Researcher: This site on the copper/zinc superoxide dismutase of Actinoalloteichus mixes acidic loops with an arginine, histidines and nonpolar strand residues. How does an antibody Fv accommodate charged and greasy groups so close together?

Target sequence: MVPTGSKVAVTAWGLWDGRTNIVLGVTGLTPGHAYGAHLHQEPCGDEPEDAGPHYQNEVDPVQPSVDPAYANPENEVWLDFTPDADGEAVAMTSVGWRPTGSERRSVVIHAHHTATGEGEAGTAGERLACVTVRA

Starting Fv: VH: EVQLVESGGGLVQPGGSLRLSCAASGFSISSSTIHWVRQAPGKGLEWVAEFDVVDRAAYYADSVKGRFTISADTSKNTAYLQMNSLRAEDTAVYYCARKPGWVPGGILERYFPYWGQGTLVTVSS VL: DIQMTQSPSSLSASVGDRVTITCRASQSILDYLAWYQQKPGKAPKLLIYSASTLQSGVPSRFSGSRSGTDFTLTISSLQPEDFATYYCQQYASTPFTFGQGTKVEIK

Modeller: Initially, the heavy chain (HC) surrounds target Glu126 and Arg127 and lays HC Trp102 across target Pro48 and the Leu128 strand. The light chain (LC) covers the target loop from Gly28 to His33. Numbering is sequential along each chain. All structures and binding effects here are computed, and none has been checked by experiment.

Researcher: With that Fv as the reference, what do HC Pro100Glu and Gly106Gln do in CDR-H3?

Modeller: The mutant outperforms it in silico and becomes the reference. Position 100 makes no lasting target contact either way. Gln106 adds glancing contacts with target Met1 and Val2, and HC Arg110 gains a salt bridge to target Glu126. That pairing may explain the gain, but neither substitution can be credited alone.

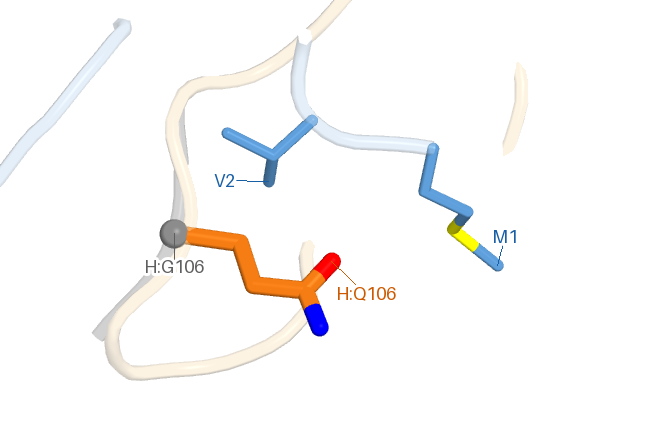
HC Gly106Gln near target Met1 and Val2, with the old side chain gray, the new one orange and target residues blue. Dashes in these pictures mark polar contacts in a single prediction; only those that persist from model to model count as bonds in the text.

Researcher: What about HC Thr33His with His35Glu in CDR-H1?

Modeller: That pair is inferior by the score. His33 keeps threonine's hydrogen bond to target Glu126, but Glu35 brings a potentially repulsive negative charge near it. Hydrogen bonds from HC Ser31 to target Glu49 and HC Glu50 to target His112 also disappear.

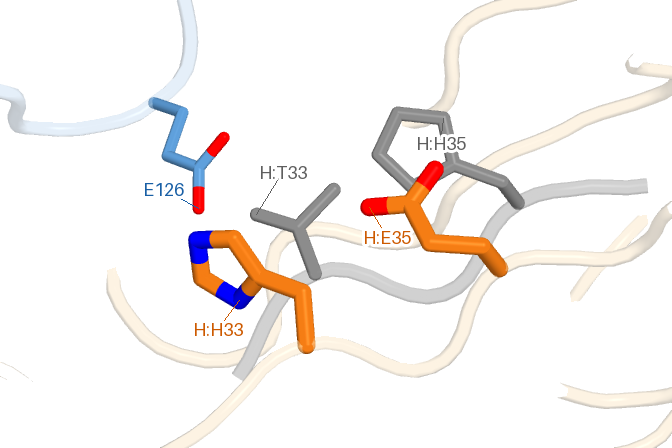
HC Thr33His and His35Glu beside target Glu126.

Researcher: And HC Thr33Tyr alone?

Modeller: It underperforms badly in silico. The ring packs against target Pro48 and Glu126 but loses the hydrogen bond to Glu126. New hydrogen bonds form elsewhere, while those from HC Ser31 and Glu50 vanish again, suggesting that bulk here displaces neighbors.

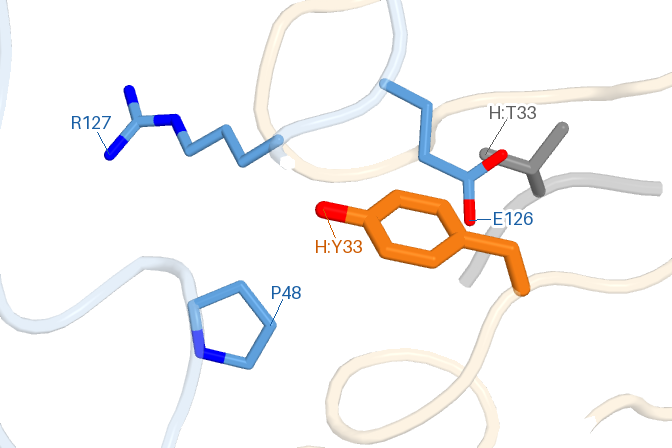
HC Thr33Tyr with target Pro48, Glu126 and Arg127.

Researcher: How does HC Ser31Trp fare nearby?

Modeller: By the score, it is far inferior. Serine's hydrogen bond to target Glu49 gives way to packing against Glu47 and Glu49. A largely nonpolar ring probably makes a poor partner for these carboxylates.

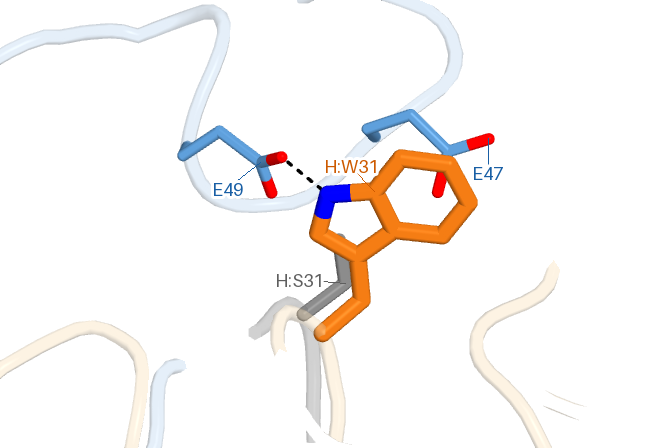
HC Ser31Trp beside target Glu47 and Glu49.

Researcher: What does LC Leu30Phe do in CDR-L1?

Modeller: This mutant underperforms in silico. Phenylalanine keeps leucine's packing on target Gly28, Leu29 and Pro31 and also reaches Gly87. The contacts alone do not explain the decline.

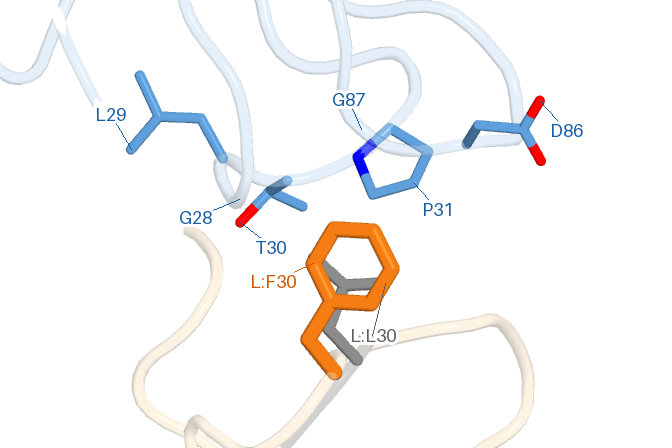
LC Leu30Phe with target Gly28 through Pro31, Asp86 and Gly87.

Researcher: Back in CDR-H3, what about HC Gln106Glu with Leu108Asp?

Modeller: Together they are inferior by the score. Glu106 loses the faint contacts with target Met1 and Val2. Asp108 preserves the backbone hydrogen bond to target Leu128, but replaces packing on target Glu126 with a nearby like charge. Repulsion is plausible, though the substitutions are not separated.

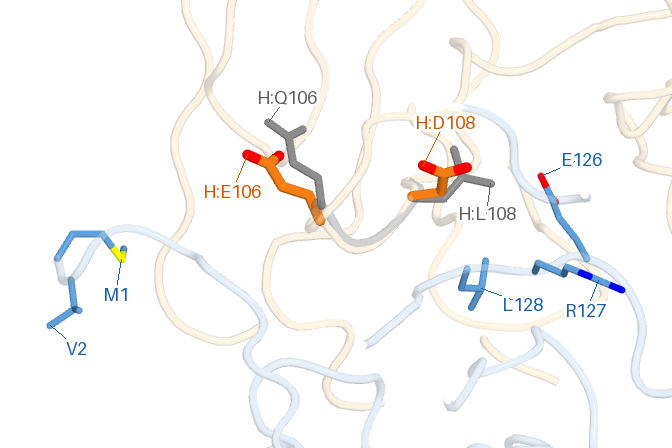
HC Leu108Asp and Gln106Glu with target Met1, Val2 and Glu126 through Leu128.

Researcher: And HC Arg110Trp in the same loop?

Modeller: It underperforms by a wide margin in silico. Tryptophan retains packing on target Leu128, adds Ala111 and hydrogen-bonds to Glu126, but the salt bridge is gone. A neutral donor seems unable to replace the positive charge.

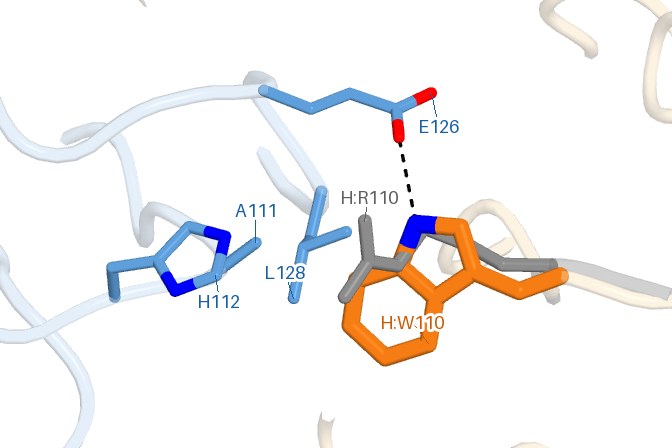
HC Arg110Trp with target Ala111, His112, Glu126 and Leu128.

Researcher: What happens with LC Tyr32Leu in CDR-L1?

Modeller: The reference remains superior by the score. Tyrosine hydrogen-bonds to the backbone of target Gly28, whereas leucine only brushes target Thr30. Losing the hydroxyl and its reach probably accounts for this.

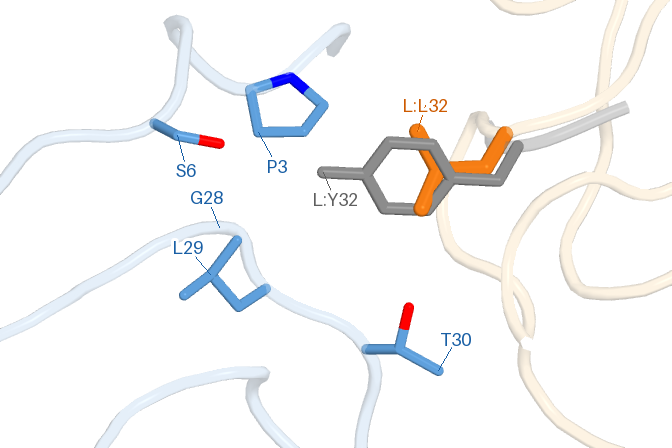
LC Tyr32Leu with target Pro3, Ser6 and Gly28 through Thr30.

Researcher: How about HC Ala57Gly in CDR-H2 with LC Asp31Asn in CDR-L1?

Modeller: The combination underperforms in silico. Glycine gives up alanine's slight contact with target Thr123 and Gly125, while LC position 31 has no steady partner in either form. HC Glu50 also loses its hydrogen bond to target His112. A more flexible CDR-H2 is one possible cause.

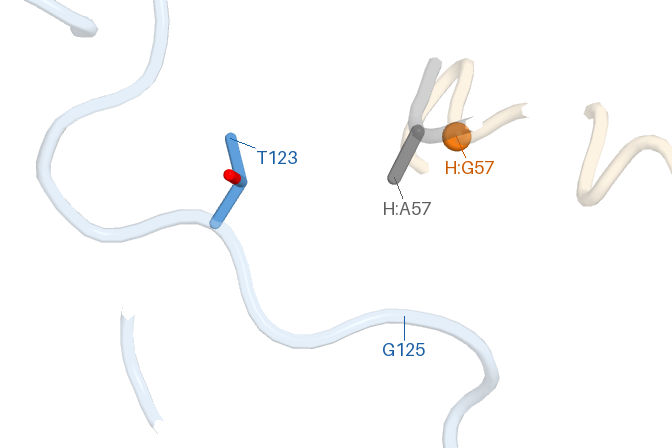
HC Ala57Gly near target Thr123 and Gly125.

Researcher: What does LC Ser93Glu do in CDR-L3?

Modeller: It is superior by the score and becomes the reference. Both residues pack on and hydrogen-bond to target His33. A carboxylate may be the better acceptor for histidine, enough to offset lost packing elsewhere on target His112 and Gly125.

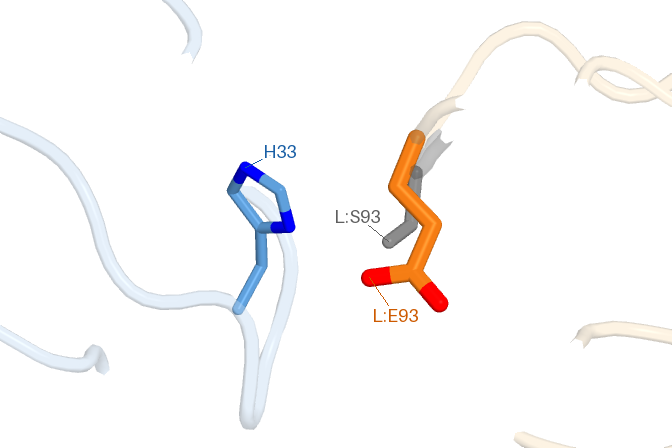
LC Ser93Glu beside target His33.

Researcher: And HC Leu108Gln?

Modeller: This mutant outperforms the reference in silico and replaces it. Glutamine keeps the backbone hydrogen bond and packing with target Leu128 but no longer packs on Glu126. HC Ser31 gains contact with target Pro48, and HC Ile107 with target Val8. A neutral polar group may suit the surroundings of target Glu126 better than leucine or aspartate.

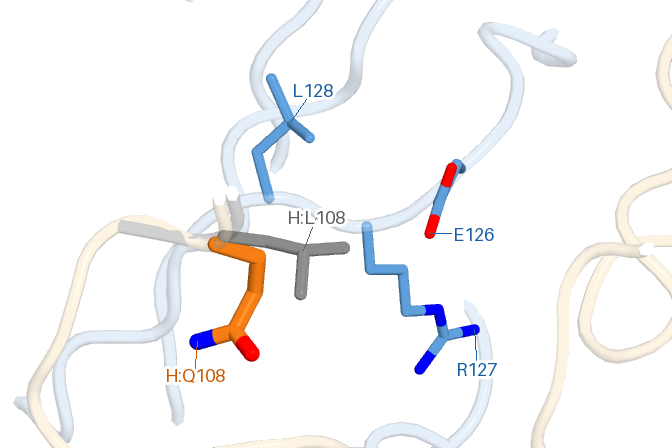
HC Leu108Gln with target Glu126, Arg127 and Leu128.

Researcher: What about HC Arg56Phe in CDR-H2?

Modeller: It is about level by the score, so the reference stays. Neither side chain engages the target consistently, which fits the indifference.

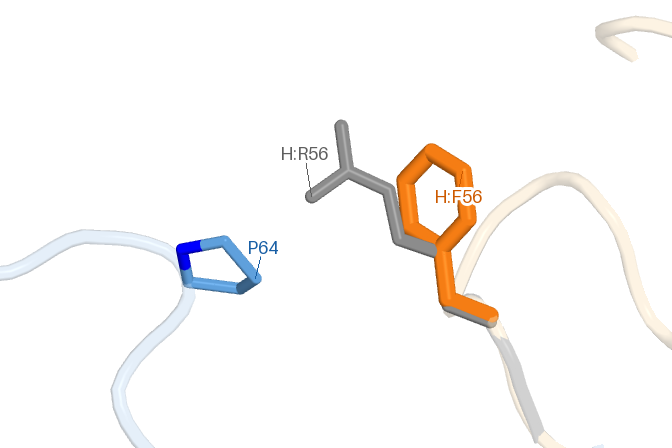
HC Arg56Phe with target Pro64.

Researcher: How do HC Thr33Val and Asp55Leu fare together?

Modeller: They are far inferior by the score. The bound arrangement is too uncertain to assign new contacts. Valine cannot make threonine's hydrogen bond to target Glu126, nor leucine aspartate's salt bridge to target Arg127, so either loss could be responsible.

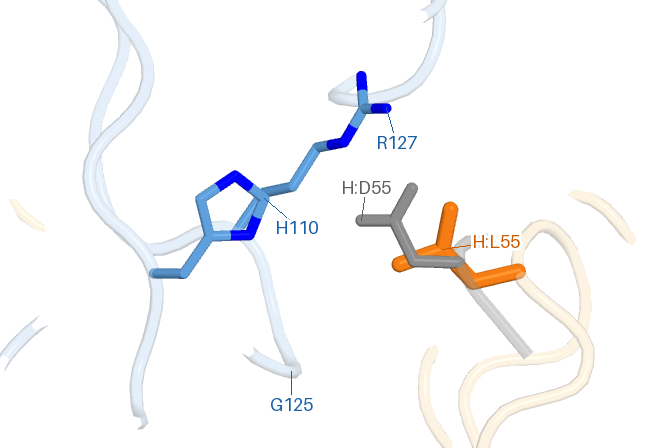
HC Asp55Leu with target His110, Gly125 and Arg127.

Researcher: And HC Pro104Val in CDR-H3 with LC Leu30Trp?

Modeller: In silico, the pair underperforms heavily. Valine packs on target Gly45, which proline only grazes. Tryptophan reaches target Asp86 and Gly87 but leaves Leu29, and HC Trp102 loses target Leu128. As with phenylalanine, a ring may fit poorly at LC position 30, although losing proline could also reshape CDR-H3.

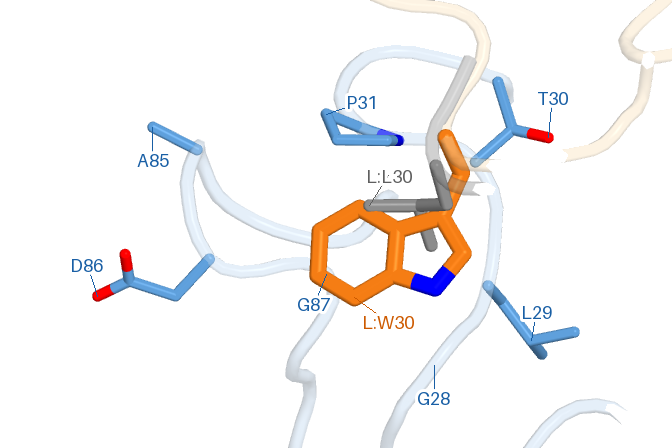
LC Leu30Trp with target Gly28 through Pro31 and Ala85 through Gly87.

Researcher: What does HC Ser31His do?

Modeller: It roughly ties in silico and is not carried forward. Histidine trades packing on target Pro48 for Glu47 and Glu49, and keeps the hydrogen bond to Glu49. Keeping that bond may be why this ring is tolerated while tryptophan is not.

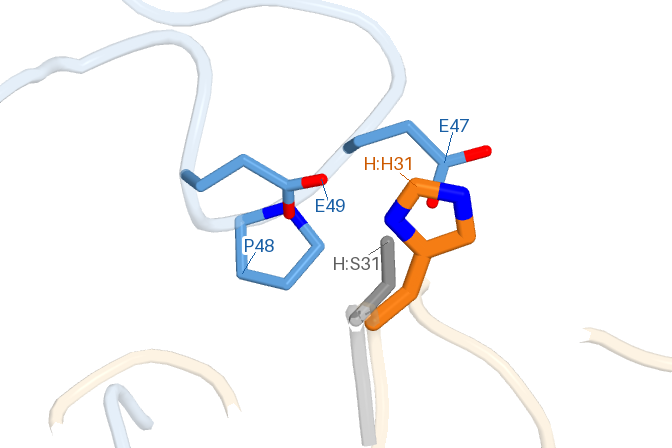
HC Ser31His with target Glu47, Pro48 and Glu49.

Researcher: How about HC Asp55Gln with Lys99Tyr in CDR-H3?

Modeller: The score puts this mutant far below the reference. Gln55 merely skims target Arg127, and Tyr99 offers target Glu126 a hydrogen bond, so both salt bridges are lost. Hydrogen bonds from HC Ser31 and Glu50 go too. Charge pairing appears important, though the individual costs are unresolved.

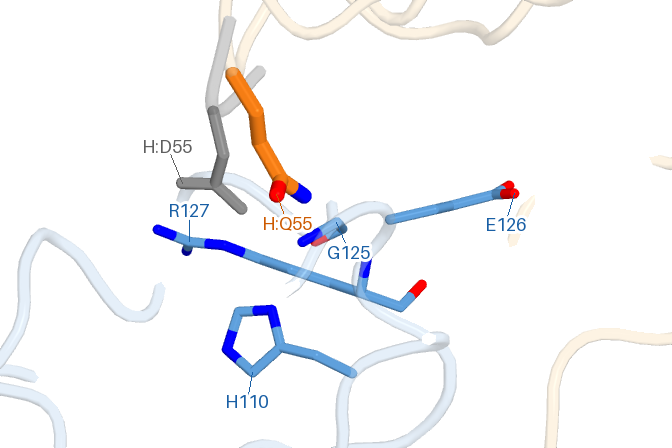
HC Asp55Gln with target His110, Gly125, Glu126 and Arg127.

Researcher: Which design comes out best overall?

Modeller: The one carrying HC Pro100Glu, Gly106Gln and Leu108Gln with LC Ser93Glu. It is far superior to the starting Fv by the score, and its interface is predicted with confidence.

Final Fv: VH: EVQLVESGGGLVQPGGSLRLSCAASGFSISSSTIHWVRQAPGKGLEWVAEFDVVDRAAYYADSVKGRFTISADTSKNTAYLQMNSLRAEDTAVYYCARKEGWVPGQIQERYFPYWGQGTLVTVSS VL: DIQMTQSPSSLSASVGDRVTITCRASQSILDYLAWYQQKPGKAPKLLIYSASTLQSGVPSRFSGSRSGTDFTLTISSLQPEDFATYYCQQYAETPFTFGQGTKVEIK

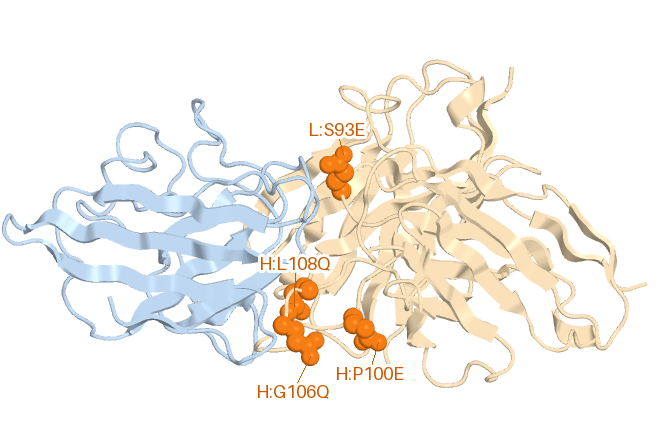
The whole final complex, with the target pale blue, the Fv pale orange and side chains that differ from the start as orange spheres.

Researcher: What does this target want from a binder?

Modeller: The predictions favor matched charges at the center: HC Lys99 and Arg110 against target Glu126, and HC Asp55 against target Arg127. They favor a small hydroxyl at HC 33, a hydrogen-bonding serine or histidine at HC 31, and neutral glutamine at HC 108. HC Trp102 supplies broad packing throughout, though it is never varied. Along the other target loop, they favor LC Leu30 for packing, LC Tyr32 for its backbone hydrogen bond and LC Glu93 facing target His33. They disfavor removing salt bridges, adding acids beside target Glu126, and placing large aromatics at HC 31, HC 33 or LC 30, even when those touch more of the target.